Student: The target is an anti-sigma factor antagonist from Micrococcales.

Target sequence: MGRLRPRGVERDHPGRALSWPQGPVHRRKADRPVNLTVTSGSAYAVIALEGRLTAPGVPRLRSAISELVDGGSNRVVIDLAGTEFVDSSGLGALIGGLKSARLAGGDLRIARVTEPVRRVLKLTNLDRVLREYDTVEAAFDER

Starting minibinder: DEYYDIIKFLIELAIKSKNPEIRKKASKILEKLEKVTNKEEFYAVQKEFNELLEDFDFFEIFEAI

Computed backbone of the complex, before any changes:
Amino acid sequence: MGRLRPRGVERDHPGRALSWPQGPVHRRKADRPVNLTVTSGSAYAVIALEGRLTAPGVPRLRSAISELVDGGSNRVVIDLAGTEFVDSSGLGALIGGLKSARLAGGDLRIARVTEPVRRVLKLTNLDRVLREYDTVEAAFDER
Amino acid sequence: DEYYDIIKFLIELAIKSKNPEIRKKASKILEKLEKVTNKEEFYAVQKEFNELLEDFDFFEIFEAI
């Protein structure tokens, strides 16, 4: 058996009490890039996401953040009101964006986070570095 | 499932840090994660990773991203 682990890990872990349902077939076969809308302002820029933040959408999100930061917009709000799912690829894009914004002297903040995404952030302890805000305008209001 | 995969992904990023203490700690945490058999053990791994996140600078930990 060696040290190899199959995808989908059969070992007991925290989710084991739940049955191991087949994931939605639709998700495994085709996952669309998250829809992304950029609104630039003088105080901050907003990237609004609609849909699932997973691998297909990551290149566009990372490019949008990079273009804003390289263009001098180092204060970025990600509006997550339309996103009820994020995976490791999506989290990587948010963390990479946070890194880019902070290195440029700004910050990346998230707003209107849905409950499923909030649970992921809390369980991964990323809620300490990706501060969430109830509204987009509150994100940079005092900072 | 997705929480396991996400936590594993973050630990794997930490293993690529230029800081040898972060790499060493993250590697041990990953070994424990791969041996988890129940939720109590998983929460212990989460706690250890949380301590790593609190002890070191964010950019140092996730430098490879």

Tutor: None of these binders has been made or assayed, so every structure and outcome here is computed rather than measured.

Student: Round one is I7Y, in the binder's first helix. What happens?

Tutor: Computed binding is essentially unchanged. I7 only grazes the target's L123 and T124, while tyrosine rests against both and hydrogen-bonds to the L123 backbone. But the binder shifts, its Q46 loses a hydrogen bond to that same backbone, and its I6 leaves target V120. Gains and losses seem to cancel, and I7 stays.

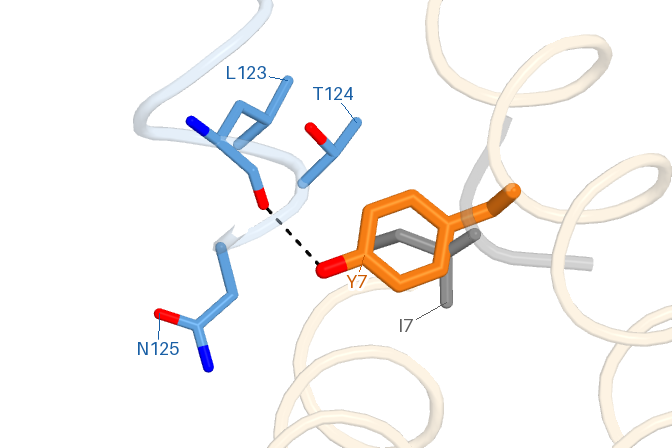
I7Y beside target L123, T124 and N125, with the old side chain gray, the new one orange and target residues blue. In every panel, a dashed line is a polar contact in that particular model; the text counts only contacts that most of the models share.

Student: What about E2N, near the start of that helix?

Tutor: The modelled interface improves. Glutamate touches only the target's F85, whereas asparagine also meets D87 and hydrogen-bonds to the V86 backbone. A short, neutral amide probably suits this loop better than an acid so close to D87. The binder resettles, with I6 leaving target V120 and L10 leaving target T124, but this becomes the best design so far.

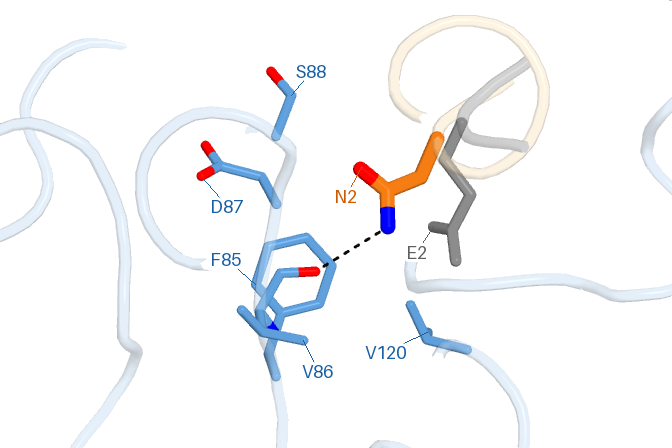
E2N with target F85, V86, D87, S88 and V120.

Student: With N2 in place, how does Y3W do?

Tutor: It is a poorer predicted binder. Tryptophan keeps the tyrosine's contacts with target V120 and L123 and adds P21, while binder L10 regains target T124. Those extra contacts don't explain the decline. Y3 remains.

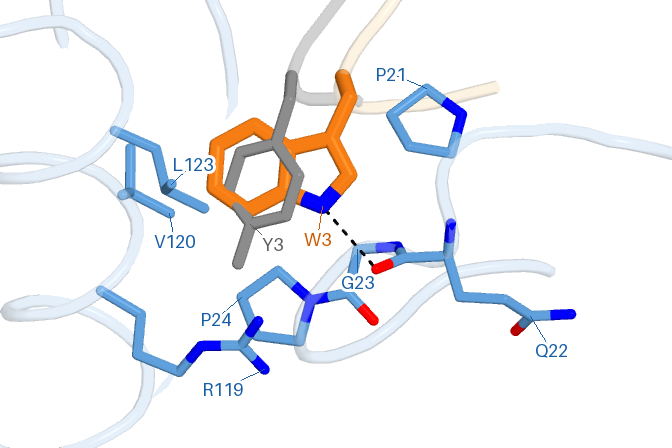
Y3W near target P21, R119, V120 and L123.

Student: And F58W, in the binder's fourth helix?

Tutor: Computed binding goes up sharply. F58 lies against the target's I95, L98 and V129, and tryptophan holds these while reaching K99. Nearby, binder F59 gains target L103, and binder F62 gains I95 and L126. The broader ring probably fills this largely hydrophobic patch more fully and helps seat its neighbors. W58 joins N2 in the best design so far.

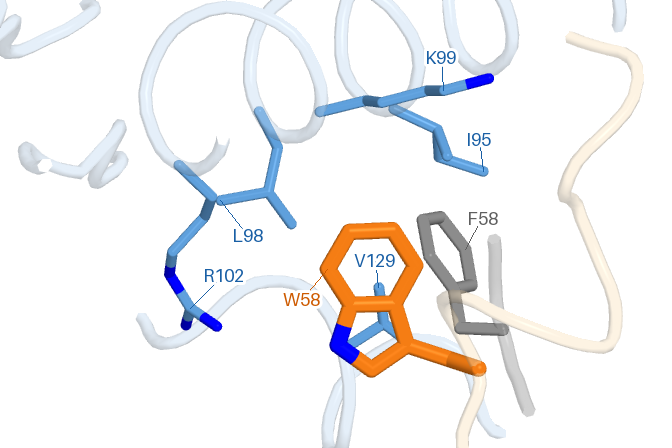
F58W among target I95, L98, K99, R102 and V129.

Student: What does E63D do in the binder's final loop?

Tutor: The modelled interface holds level. Residue 63 hydrogen-bonds to target K99 through its own backbone, which a shorter side chain can leave intact. Binder F62 slips off target L126 at no evident cost. E63 is retained.

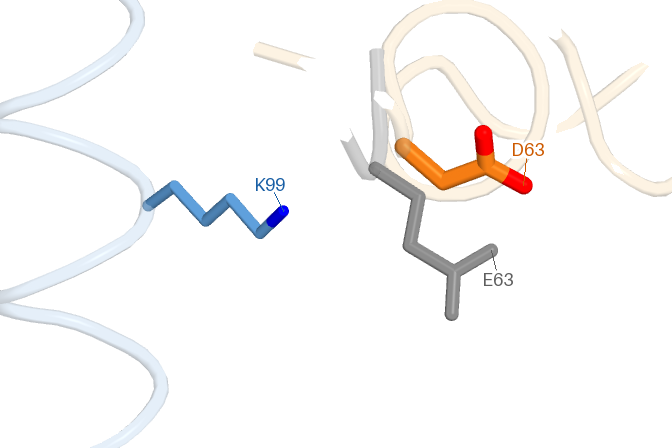
E63D next to target K99.

Student: Back in the first helix, what comes of I6K?

Tutor: It is computed to be strongly unfavorable, and the binder has no reliable placement. I6 nestles among the target's D87, S88, L91 and T124. Lysine might seem a partner for D87, but it probably puts a charge where a branched hydrocarbon needs to be buried. I6 stays.

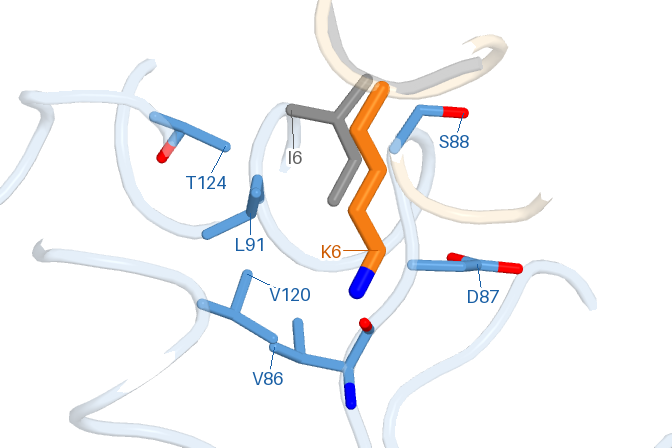
I6K superimposed on the earlier design's pose, with target D87, S88, L91, V120 and T124.

Student: How about Y3N/E63Q together?

Tutor: Computed binding hardly moves. N3 keeps target L123 but gives up V120, and Q63 preserves the backbone bond to target K99. The backbone of binder Q46 gains a hydrogen bond to target N125, while binder F62 loses L126. Neither the ring at 3 nor the charge at 63 looks essential, though the edits could offset each other. Neither is kept.

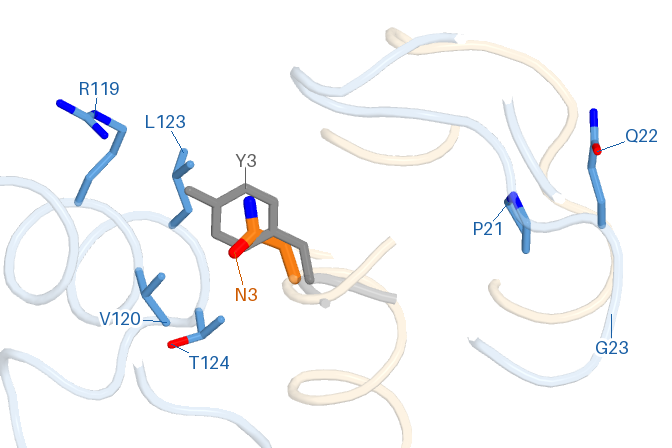
Y3N near target P21, R119, V120, L123 and T124.

Student: What follows from K39N, in the third helix?

Tutor: The modelled interface deteriorates badly, with no dependable docking arrangement. K39 merely brushes the target's W20. Lysine can lie along an aromatic ring, and asparagine is shorter and less suited to helices, but so light a contact doesn't account for so large a change. K39 remains.

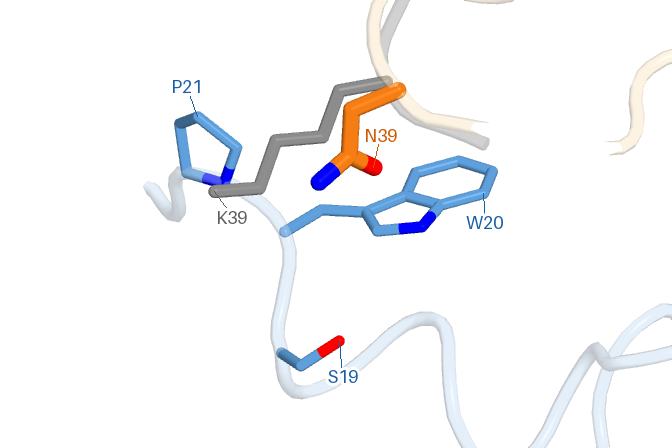
K39N overlaid on the earlier design's pose, beside target S19, W20 and P21.

Student: And the pair K39E/F59V?

Tutor: That gives a much poorer predicted binder. The binder moves, and neither new residue keeps a consistent hold on the target: E39 loses the light touch on W20, and V59 loses the phenylalanine's contacts with K99 and L103. Either the charge reversal or the smaller side chain could be responsible. Both are dropped.

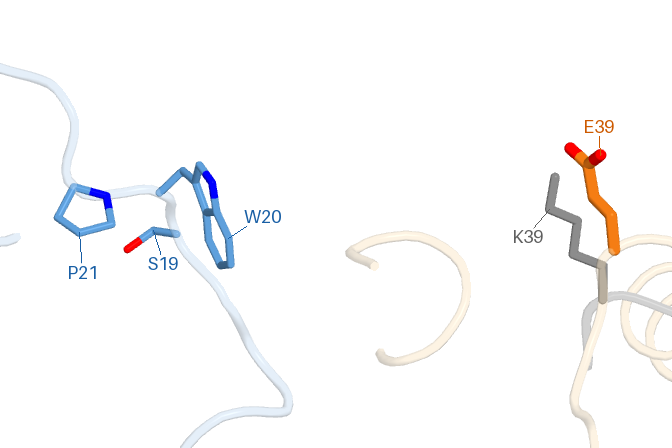
K39E with target S19, W20 and P21.

Student: What about F59L alone?

Tutor: It is computed to be about neutral. Leucine still meets target K99, though it lets go of L103, and binder F62 loses target I95. A fairly large nonpolar side chain appears sufficient here, even without a ring. The best design so far keeps F59.

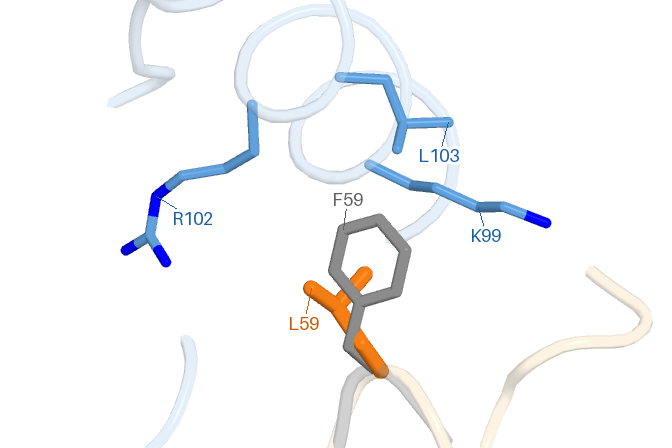
F59L beside target K99, R102 and L103.

Student: How does K8Y fare in the first helix?

Tutor: Computed binding goes down steeply, and no trustworthy bound position emerges. K8 has no persistent contact with the target, so the contacts offer no explanation. Swapping a charge for a bulky ring may disturb the binder itself, but that is conjecture. K8 stays.

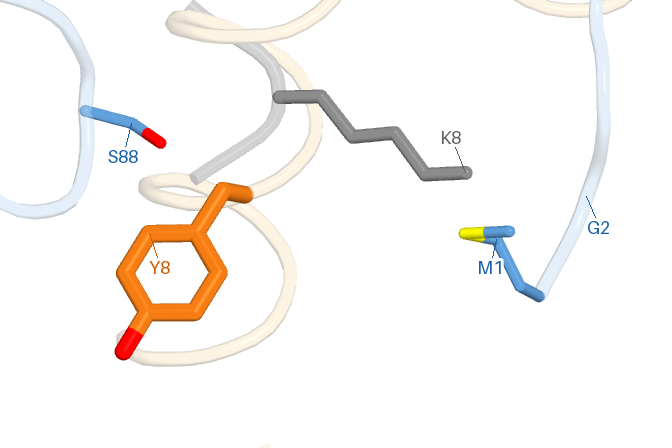
K8Y laid over the earlier design's pose, with target M1, G2 and S88.

Student: Returning to position 2, what does N2R do?

Tutor: The modelled interface deteriorates. Arginine still touches the target's F85 but loses D87 and the hydrogen bond to the V86 backbone, although binder Q46 picks up a backbone bond to target N125. Long side chains of either charge now trail asparagine, suggesting that its short reach and amide matter more than charge pairing. N2 is retained.

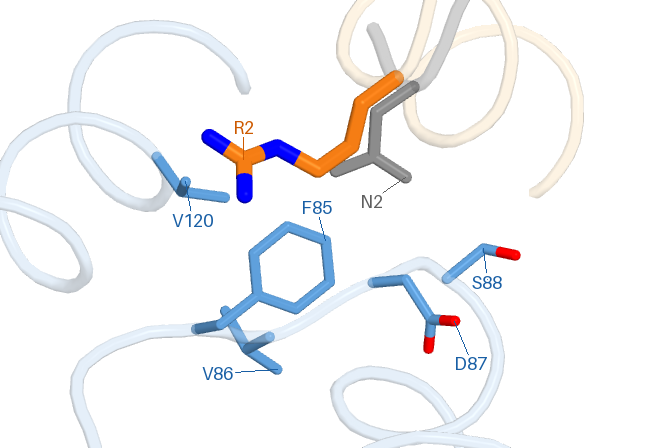
N2R with target F85, V86, D87, S88 and V120.

Student: And E34D, in the second helix?

Tutor: Computed binding stays about where it is. Neither acid engages the target consistently, so a conservative swap has little to alter. A hydrogen bond appears between binder N50 and target N125 without evident benefit. E34 remains.

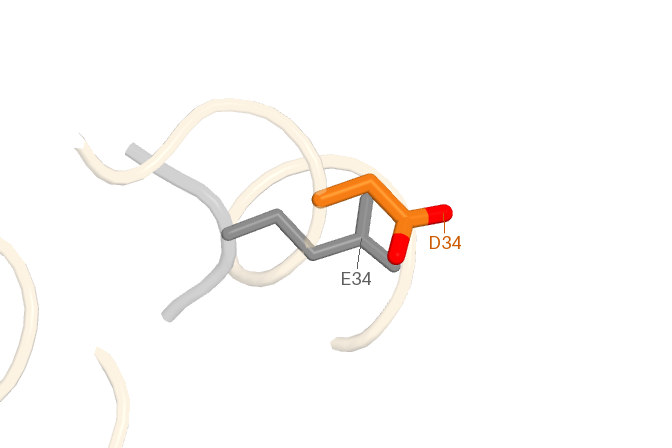
E34D, with no target residue near enough to be drawn.

Student: What is the result of F59Y/E63D?

Tutor: The pair is computed to be unfavorable. Y59 fails to hold the phenylalanine's contacts with target K99 and L103. D63 keeps the backbone bond to K99, and binder F62 loses target L126, just as with E63D alone. Since that edit was neutral, tyrosine is the likelier cause, perhaps because its hydroxyl fits poorly beside L103. Neither is carried forward.

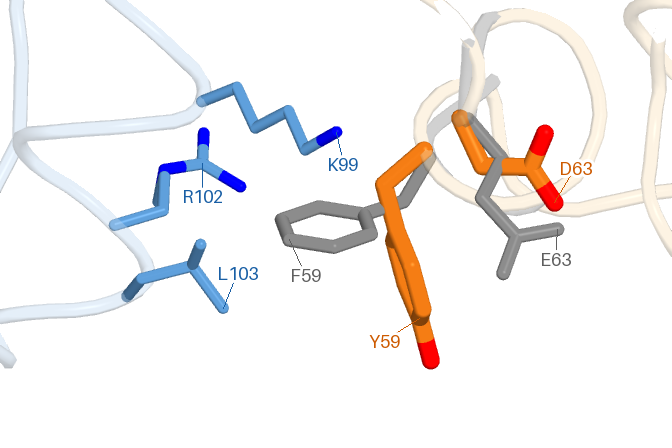
F59Y/E63D with target K99, R102 and L103.

Student: What happens with D5P in the first helix?

Tutor: It makes a far poorer predicted binder. Both residues only skim the target's S88, but the binder shifts and its N2 loses F85, D87 and the V86 backbone bond. New contacts, from N2 to target Q22 and L10 to target T124, don't compensate. Proline lacks a backbone amide hydrogen and may distort the helix where it positions N2. D5 stays.

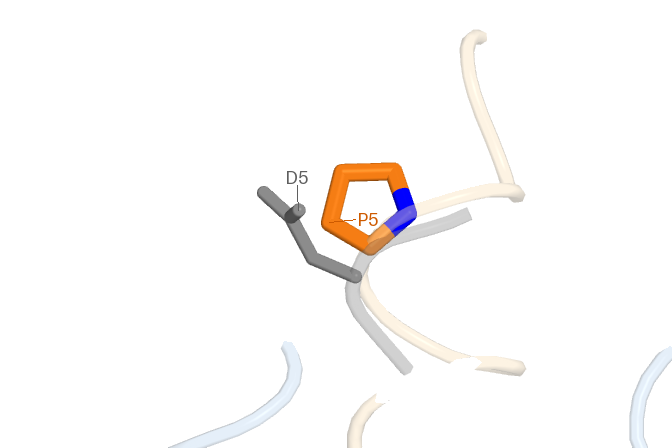
D5P, shown with no target residue within drawing range.

Student: How about Q46V/N50K, both in the third helix?

Tutor: Computed binding goes up. Valine trades the glutamine's hydrogen bond to the target's L123 backbone for nonpolar contact with that residue. K50 touches target N125, as N50 does, but also hydrogen-bonds to it through its own backbone and reaches the backbone of target K122.

The binder shifts, rearranging the contacts of its first helix: I6 takes over target V120 from Y3, I7 settles against L123, and L10 replaces I6 and I7 at T124. Valine plausibly suits the greasy L123, while lysine can reach a carbonyl near the end of the target's helix, but neither can be credited separately. Both enter the best design so far.

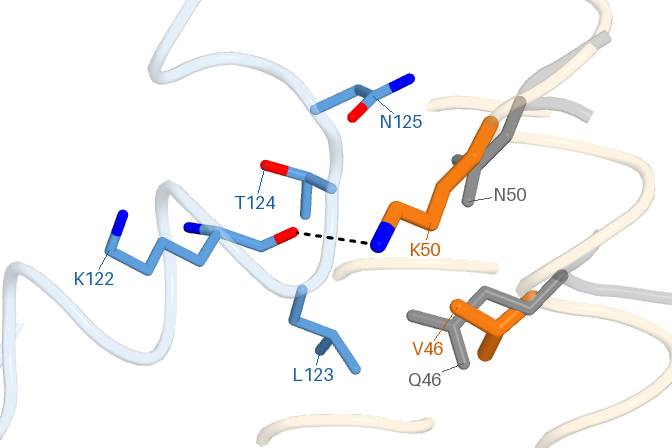
Q46V/N50K with target K122, L123, T124 and N125.

Student: Further along that helix, what about L53F/E54D?

Tutor: The modelled interface is much the same. F53 keeps the leucine's contact with target N125 and adds V129. D54 forms a salt bridge with target R128, whereas E54 by now only brushes R128 and N125. These additions bring no clear predicted gain, so L53 and E54 stay.

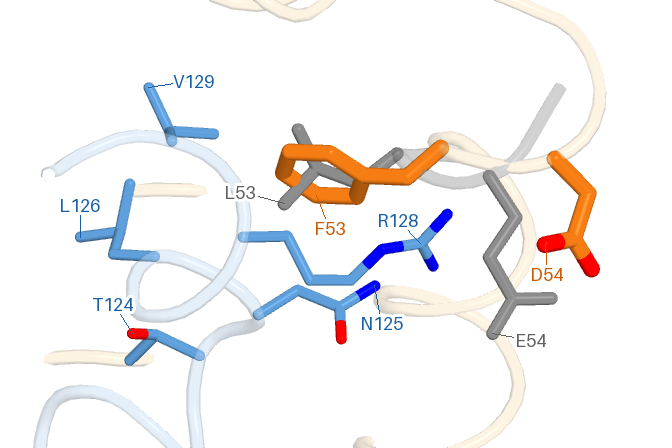
L53F/E54D near target N125, L126, R128 and V129.

Student: And E54N by itself?

Tutor: It is computed to be highly unfavorable, leaving the binder's placement uncertain. E54's contacts with target N125 and R128 are faint, but asparagine removes a negative charge near that arginine. Aspartate is tolerated, at least alongside F53, so charge may matter more than length, although the contacts alone don't explain the size of the drop. E54 remains.

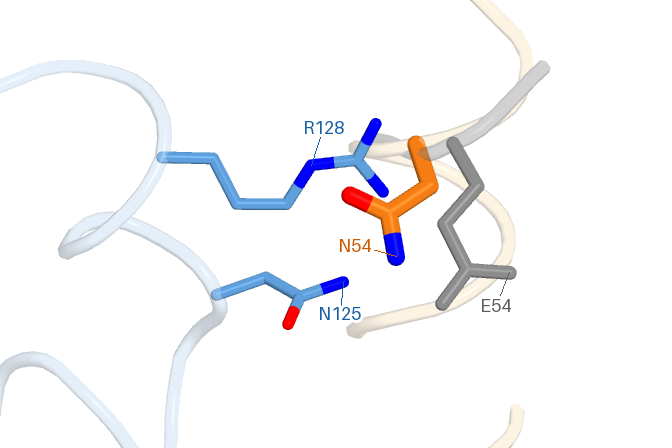
E54N superimposed on the earlier design's pose, beside target N125 and R128.

Student: Which design is best overall?

Tutor: The one carrying E2N/Q46V/N50K/F58W. It is a much better predicted binder than the starting design, and its interface is modelled with confidence.

Final sequence: DNYYDIIKFLIELAIKSKNPEIRKKASKILEKLEKVTNKEEFYAVVKEFKELLEDFDWFEIFEAI

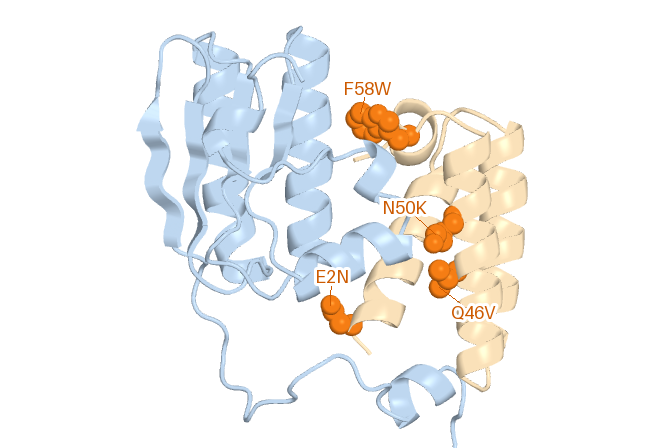
The whole final complex, with the target pale blue, the binder pale orange and side chains that differ from the start as orange spheres.

Student: So what does this target want from a binder?

Tutor: The predictions favor hydrophobic coverage with a few well-placed polar groups. Tryptophan at binder position 58 suits the target's I95, L98, K99 and V129, supported by phenylalanine or leucine at 59 and by F62 and I65. In the binder's first helix, nonpolar I6, F9 and L10 cover the surface around target S88, G92, V120 and L126. A short amide at binder position 2 suits the backbone of the target's F85 to D87 loop. Valine at 46 and lysine at 50, as a pair, suit target K122, L123 and N125. The predictions also favor an acid at 54, near target R128, while the side chain at 63 seems to matter little.

They disfavor lysine at 6, proline at 5, long charged side chains at 2, tryptophan at 3 and probably tyrosine at 59. They also favor leaving the binder's K8 and K39 alone, since a residue with little or no target contact is not necessarily free to change.